# Mutations in a minibinder against ribosome-binding factor A

The surface covered by the binder on ribosome-binding factor A from Roseomonas mucosa comprised the edge of a β-sheet, an acidic loop, and a helix bearing both hydrophobic side chains and arginines. The 92-residue minibinder paired its first strand with that edge, laid its first helix beside the loop, and faced the target helix with its own sheet.

Target sequence: MGAINVDIKDLERIVVDTVRGHLAFDGLKSVVVESEEDIDGDAILRVSIVLDEKNEKLDPRKMLALVRHIRASLTEVNESRFPLVSYFDQRDYSALHREAA

Starting binder sequence: SIMKAIDELYERLRELFDEASLLNREKDIKIIFLEPYDDDEDSPILIVEINLKTGTFDLYKMPGDDSEYEEIEKGVPLEKAYEAVKKVLESL

Predicted starting complex, target first:
């Protein structure tokens, strides 16, 4: 199985397209993908999905199904790192990212 | 920090379930959704709602038919969340 060298920005676009294809409303503001290690030291992708503050329309099953669709899309481009998916509304995301690390 | 503790809890819980997601809602609420059987649309979903101000969680189970949620734990210290969820999973 050949490896495809897809950079982070391409991964973000893939996730954007997947989310827009499966959301019933036009609430996606942005997607951020970061390369990280999990608690065991294994490489993962932290996938942050930033939604309009009207995200109350998402129910738990749709949110979990969307994660499955995201994994499938990443597998199609031979991305082997596991996506750890988190949803935010815009205000929460902005607040978390104003702090200096 | 409590934010790192929640990220680590989410990573550990994800290993126990077929599917998981984290929702950040309001400044001080984080919700973890957990699905033990992702190939079964009647699979129950466990819901861990974390309150950052109090450092506690509530645990709910949404039944397979999406009827009313069952409250399993309320206001429990966050440090007990992993074992509480694991215990419910083992009882499924």
């Amino acid at each position: 199985m050949g490896a495809i060298n897809v950079d982070i920005k391409d991964l973000e676009r893939i996730v954007v397209d997947t989310v827009r294809g499966h959301l019933a409303f036009d609430g996606l503001k942005s997607v951020v993908v970061e390369s990280e290690e999990d608690i065991d030291g294994d490489a993962i992708l932290r996938v942050s999905i930033v939604l309009d503050e009207k995200n109350e329309k998402l129910d738990p099953r749709k949110m979990l199904a969307l994660v499955r669709h995201i994994r499938a899309s990443l597998t199609e481009v031979n991305e082997s790192r596991f996506p750890l998916v988190s949803y935010f509304d815009q205000r929460d995301y902005s607040a978390l990212h104003r702090e200096a690390a | 920090s409590i934010m790192k503790a929640i990220d680590e809890l989410y990573e550990r819980l994800r290993e126990l379930f077929d599917e998981a997601s984290l929702l950040n809602r309001e400044k001080d609420i984080k919700i973890i959704f957990l699905e033990p059987y992702d190939d079964d649309e009647d699979s129950p979903i466990l819901i861990v709602e974390i309150n950052l101000k109090t450092g506690t969680f509530d645990l709910y189970k949404m039944p397979g038919d999406d009827s009313e949620y069952e409250e399993i734990e309320k206001g429990v210290p966050l440090e007990k969340a992993y074992e509480a969820v694991k215990k419910v999973l083992e009882s499924l």

All structures and binding changes described here were computational predictions, not observations. Each variant was built on the best design so far, and its mutations were carried forward only if predicted binding improved. Residues belong to the binder unless assigned to the target.

## Glu11Ile and Ser21Asn

Isoleucine in place of Glu11, with asparagine in place of Ser21, lowered predicted affinity. From the first helix, Glu11 had formed a salt bridge with target Arg46 and a hydrogen bond to the backbone of target Ile39; isoleucine could make neither. Asn21 still lay against target Tyr87, so position 11 was the likelier, though unproven, cause.

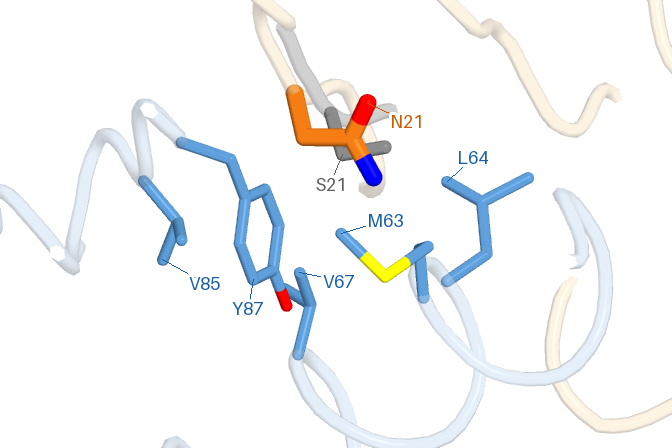
Asparagine (orange) in place of Ser21 (gray), with target residues including Val85 and Tyr87 in blue. The close-ups each come from a single predicted structure, whose polar contacts are dashed; the text follows the consensus of the predictions, so the two can differ.

## Phe33Val and Asp38Trp

With valine in place of Phe33 and tryptophan in place of Asp38, computed binding came out far weaker. The complex could not be modelled reliably. Phe33, on the second strand, had covered target Pro60, Met63 and Leu64, while the binder's Asp38 had paired with target Arg71. Shrinking the hydrophobic cover or removing the charge could each have been responsible.

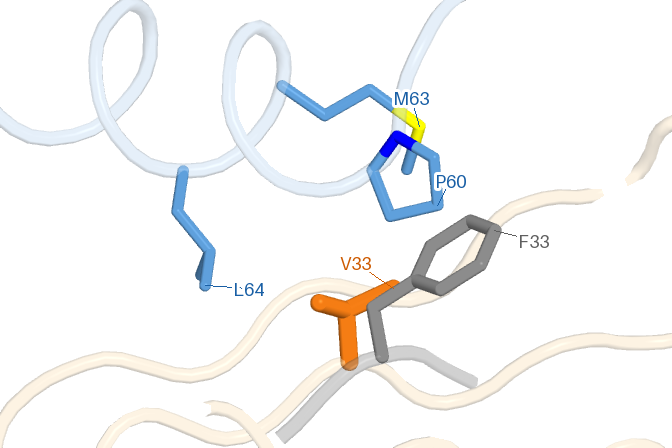
Valine in place of Phe33, with target Pro60, Met63 and Leu64.

## Glu11Asp, Glu15Arg and Ile45Asn

Aspartate in place of Glu11, arginine in place of Glu15 and asparagine in place of Ile45 together seemed to hurt predicted binding. Arg15 formed salt bridges with target Asp38, Asp40 and Asp42. However, the shorter Asp11 no longer reached target Arg46, and polar Asn45, on the third strand, gave up most of isoleucine's packing against target Pro60, Arg61 and Leu64.

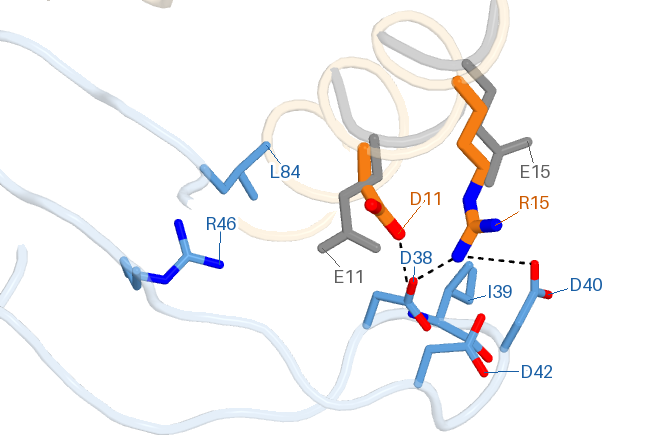
Aspartate in place of Glu11 and arginine in place of Glu15, with target Asp38, Asp40, Asp42 and Arg46.

## Arg25Pro and Glu26Asp

Versus the starting design, still the best so far, the variant with proline in place of Arg25 and aspartate in place of Glu26 was predicted to be the weaker binder. A backbone hydrogen bond between position 26 and target Asp92 disappeared. Proline may also have constrained this loop, which followed the paired strand.

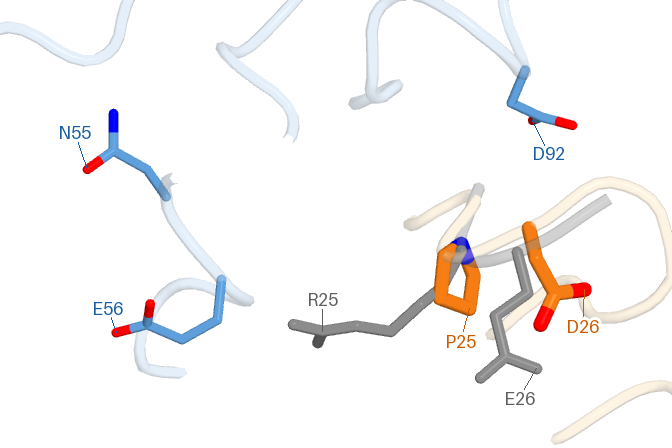
Proline in place of Arg25 and aspartate in place of Glu26, with target Asn55, Glu56 and Asp92.

## Tyr10Phe, Glu35Ile and Met62Tyr

When phenylalanine was put in place of Tyr10, isoleucine in place of Glu35 and tyrosine in place of Met62, binding was expected to be much poorer. No dependable structure emerged to separate the effects. Previously, Tyr10 had hydrogen-bonded to target Val85, Glu35 had paired with target Arg61 and Arg68, and Met62 had rested on target Pro60 and Arg61.

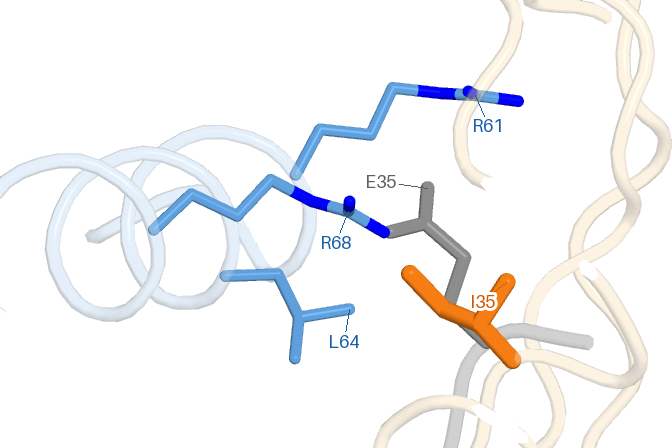
Isoleucine in place of Glu35, with target Arg61, Leu64 and Arg68.

## Tyr10Phe

Phenylalanine in place of Tyr10, made alone, reduced predicted affinity. The ring still reached from the first helix to target Leu84, but the packing and hydrogen bond with target Val85 were lost. Since only a hydroxyl distinguishes these residues, that group probably tethered the helix to the backbone of the target's edge strand.

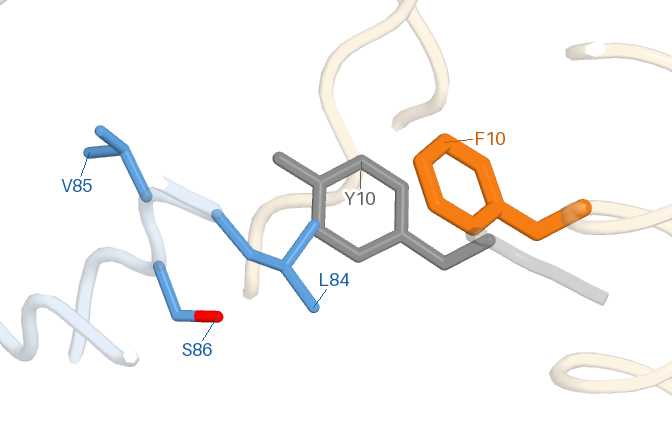
Phenylalanine in place of Tyr10, with target Leu84, Val85 and Ser86.

## Ala20Ile, Glu26Gln and Pro44Ser

With isoleucine in place of Ala20, glutamine in place of Glu26 and serine in place of Pro44, modelled binding came out weaker. Local contacts explained little: positions 20 and 44 were peripheral, and Gln26 kept the backbone hydrogen bond with target Asp92. The first helix lost some packing against target Ile39 and Leu84, suggesting an indirect effect.

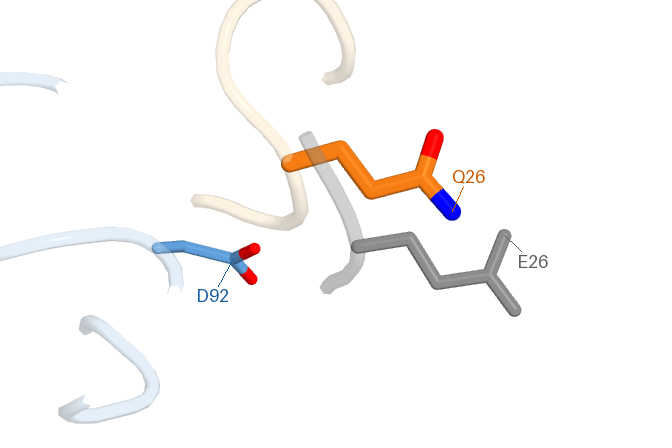
Glutamine in place of Glu26, with target Asp92.

## Glu11Pro and Asn24Lys

Proline in place of Glu11, with lysine in place of Asn24, appeared to damage predicted binding severely. The binder's placement became uncertain. Proline lacks a backbone amide hydrogen and may have distorted the first helix, while lysine may have disturbed the end of the strand pairing, where Asn24 had hydrogen-bonded to target Tyr87 and leaned on target Phe88.

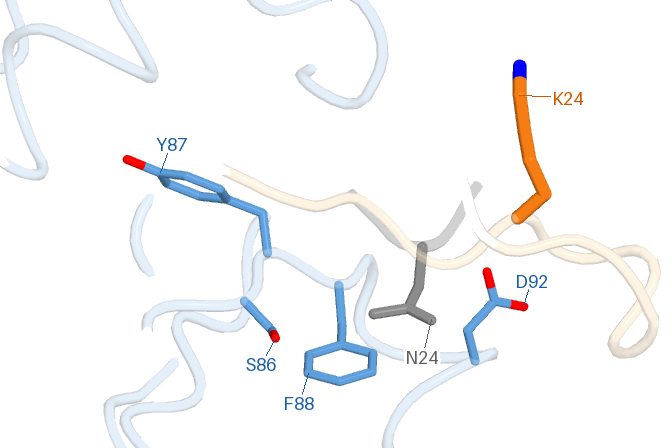
Lysine in place of Asn24, with target Tyr87, Phe88 and Asp92.

## Met3Ile, Ser21Val and Glu26Met

Versus the starting design, the variant with isoleucine in place of Met3, valine in place of Ser21 and methionine in place of Glu26 was predicted to be the stronger binder. Whereas serine had met only target Tyr87, Val21 also engaged target Leu64, Val67 and Val85. Being hydrophobic and β-branched, valine suited both this patch and its own strand. Positions 3 and 26 lost contact, making Val21 a plausible contributor, although it was never tested alone. All three mutations were carried forward.

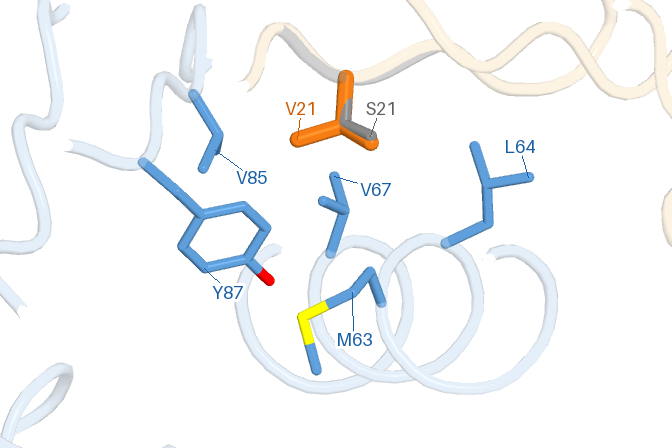
Valine in place of Ser21, with target Leu64, Val67, Val85 and Tyr87.

## Arg14Ala, Glu15Lys and Leu34Ile

When alanine was put in place of Arg14, lysine in place of Glu15 and isoleucine in place of Leu34, binding was expected to be comparable to the new best design. Lys15 paired with target Asp38, Asp40 and Asp42, but Ala14 fell short of target Leu84, and position 34 remained marginal. Gains and losses may have cancelled.

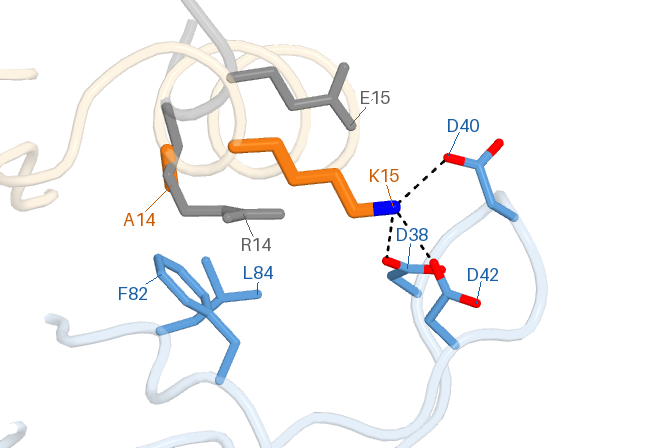
Alanine in place of Arg14 and lysine in place of Glu15, with target Asp38, Asp40, Asp42 and Phe82.

## Asp40Lys

Lysine in place of the binder's Asp40 left predicted affinity essentially flat. This loop aspartate had only grazed target Arg61, and lysine found no lasting partner, which probably explained why reversing the charge mattered so little.

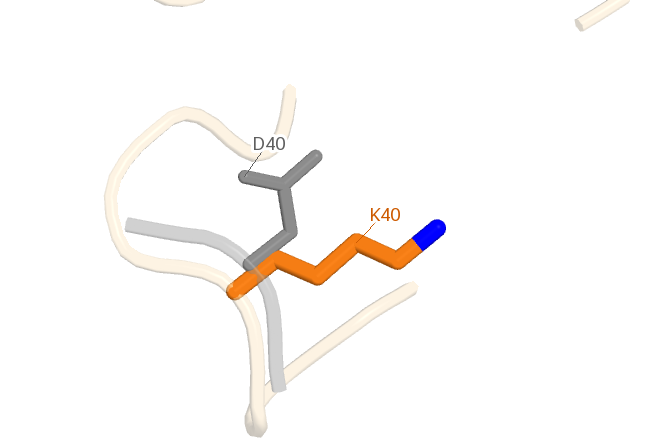
Lysine in place of the binder's Asp40, with no target residue near enough to draw.

## Glu11Gln

With glutamine in place of Glu11, computed binding came out far stronger than for the best design so far. Gln11 kept the hydrogen bond to the backbone of target Ile39 and nestled among target Asp38, Ile39 and Leu84. The salt bridge with target Arg46 passed to Asp7, one helical turn away. Glutamine presumably preserved glutamate's reach and hydrogen bonding without bringing negative charge to an acidic surface. The mutation was retained.

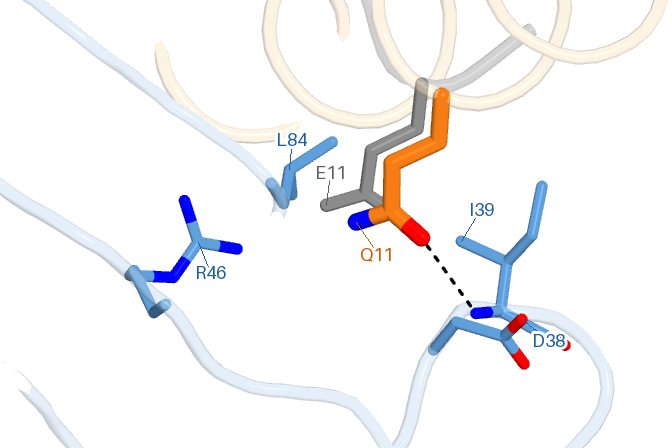
Glutamine in place of Glu11, with target Asp38, Ile39, Arg46 and Leu84.

## Asp7Glu and Ile45Tyr

Glutamate in place of Asp7, with tyrosine in place of Ile45, seemed to impair predicted binding. Glu7 still paired with target Arg46, but its longer side chain approached the like charge of target Glu36. Tyr45 kept isoleucine's partners, while Met62 lost contact with target Pro60. Either repulsion or crowding could have contributed.

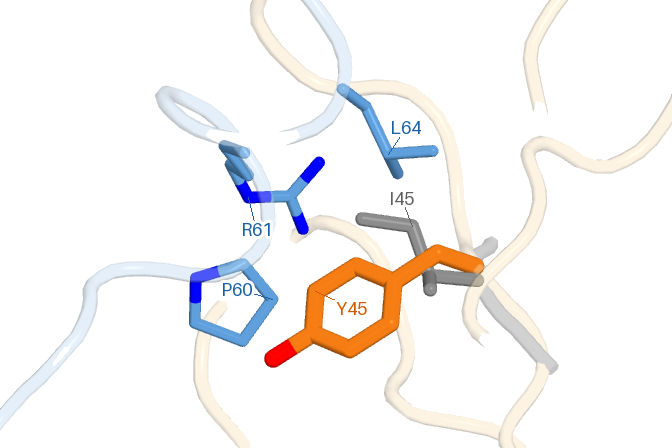
Tyrosine in place of Ile45, with target Pro60, Arg61 and Leu64.

## Gln11Asp and Glu19Ile

Versus the best design so far, the variant with aspartate in place of Gln11 and isoleucine in place of Glu19 was predicted to be much the weaker binder. Asp11 lost glutamine's packing and hydrogen bond and returned negative charge beside target Asp38. Ile19, on the first strand, still lay against the target helix but could not form the salt bridge with target Arg71.

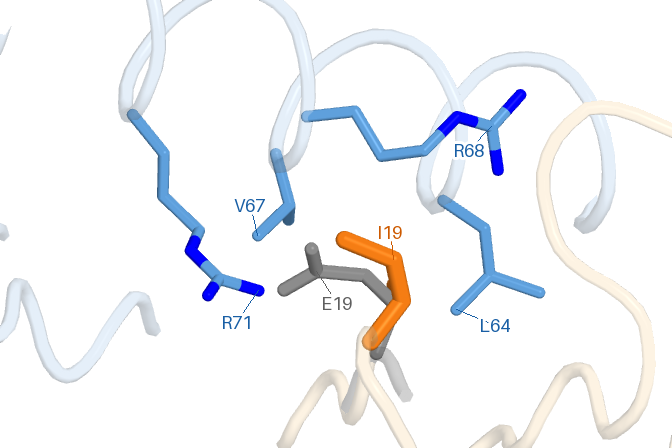
Isoleucine in place of Glu19, with target Leu64, Val67, Arg68 and Arg71.

## Asp7Gln

When glutamine was put in place of Asp7, binding was expected to be far poorer. The salt bridge with target Arg46 vanished, and Gln7 made no stable contact. With position 11 already neutral, Asp7 had apparently become that arginine's essential counter-charge.

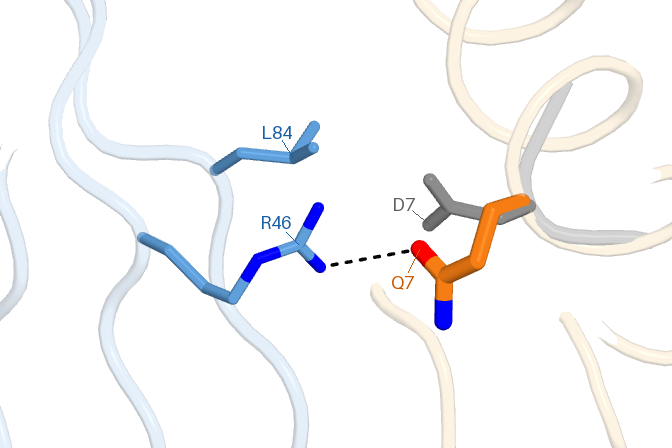
Glutamine in place of Asp7, with target Arg46 and Leu84.

## Arg25Val, Glu35Arg and Glu41Asp

Valine in place of Arg25, arginine in place of Glu35 and aspartate in place of Glu41 left predicted affinity about level. Position 25 lost its salt bridge with target Glu53, and Arg35, on the second strand, set a like charge beside target Arg61 and Arg68. Possibly in compensation, Glu19 switched from target Arg71 to target Arg68, and Asp41 gained a backbone hydrogen bond with target Arg61.

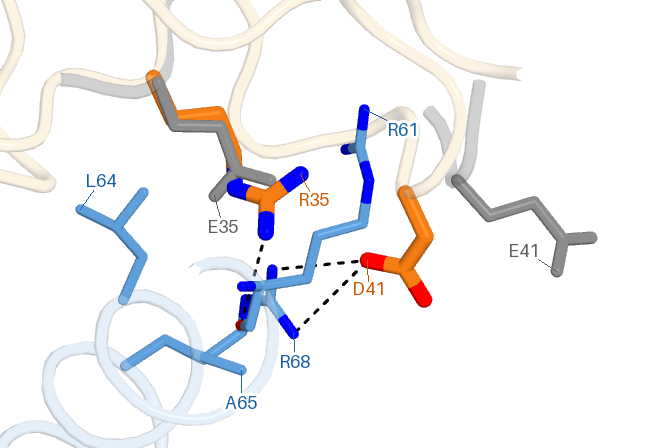
Arginine in place of Glu35 and aspartate in place of Glu41, with target Arg61, Leu64 and Arg68.

## Glu15Lys

Lysine in place of Glu15, on its own, seemed not to matter for predicted binding. An unfavorable approach to target Asp40 gave way to salt bridges with target Asp38, Asp40 and Asp42. Surface ion pairs often barely repay the cost of displacing water, which may have applied here.

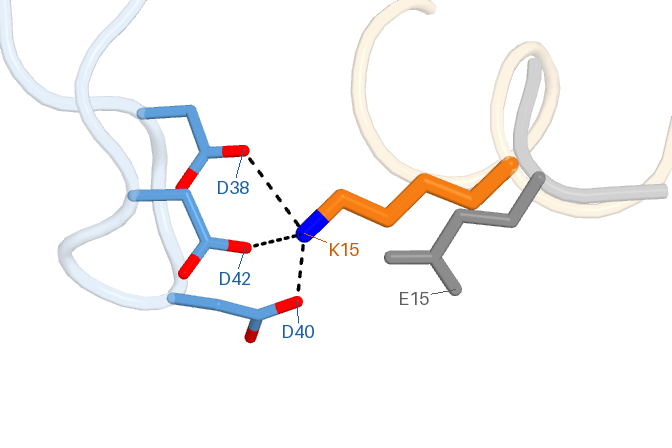
Lysine in place of Glu15, with target Asp38, Asp40 and Asp42.

## Glu15Lys and Glu35Arg

With lysine in place of Glu15 and arginine in place of Glu35, modelled binding came out stronger, and both were kept. Lys15 again engaged the target's aspartates. Arg35 lay against target Leu64 despite the nearby target arginines, and Glu19 paired with target Arg68. Neither mutation had produced a gain in earlier variants, and the contacts did not fully explain why the combination did.

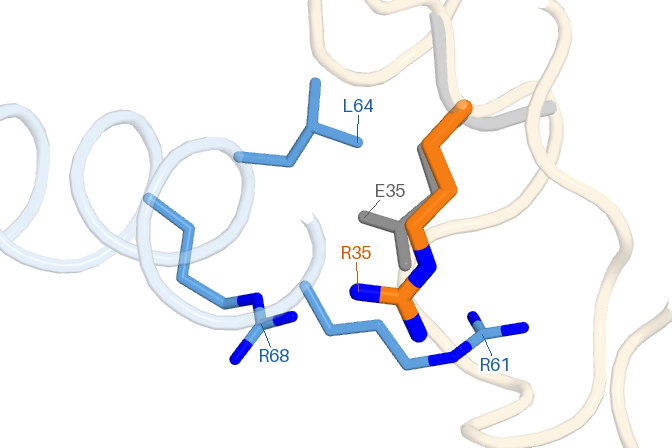
Arginine in place of Glu35, with target Arg61, Leu64 and Arg68.

## The final design and the target's preferences

This last variant was the best overall, with a confidently modelled interface and far stronger predicted binding than the starting design. It carried Ile3, Gln11, Lys15, Val21, Met26 and Arg35.

Final binder sequence: SIIKAIDELYQRLRKLFDEAVLLNRMKDIKIIFLRPYDDDEDSPILIVEINLKTGTFDLYKMPGDDSEYEEIEKGVPLEKAYEAVKKVLESL

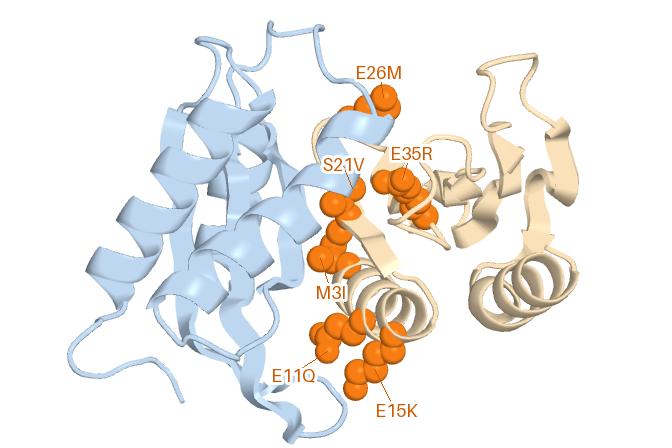
The final complex, with the target pale blue, the binder pale orange and side chains that differ from the start as orange spheres.

The predictions favored a binder that paired with target Val85 and Tyr87 through the backbones of Leu22 and Asn24, and covered the patch around target Leu64 with hydrophobic side chains at positions 21, 33 and 45. On the first helix, they favored aspartate at 7 for target Arg46, tyrosine at 10 for the backbone of target Val85, and neutral, hydrogen-bonding glutamine at 11 beside the acidic loop. Lysine at 15 and arginine at 35 were favored only together.

The clearest things to avoid were neutralizing Asp7, removing the Tyr10 hydroxyl and leaving an acid at position 11. Proline in the first helix, a smaller residue at 33, and asparagine or tyrosine at 45 also accompanied weaker predicted binding, although each was tested only alongside other mutations.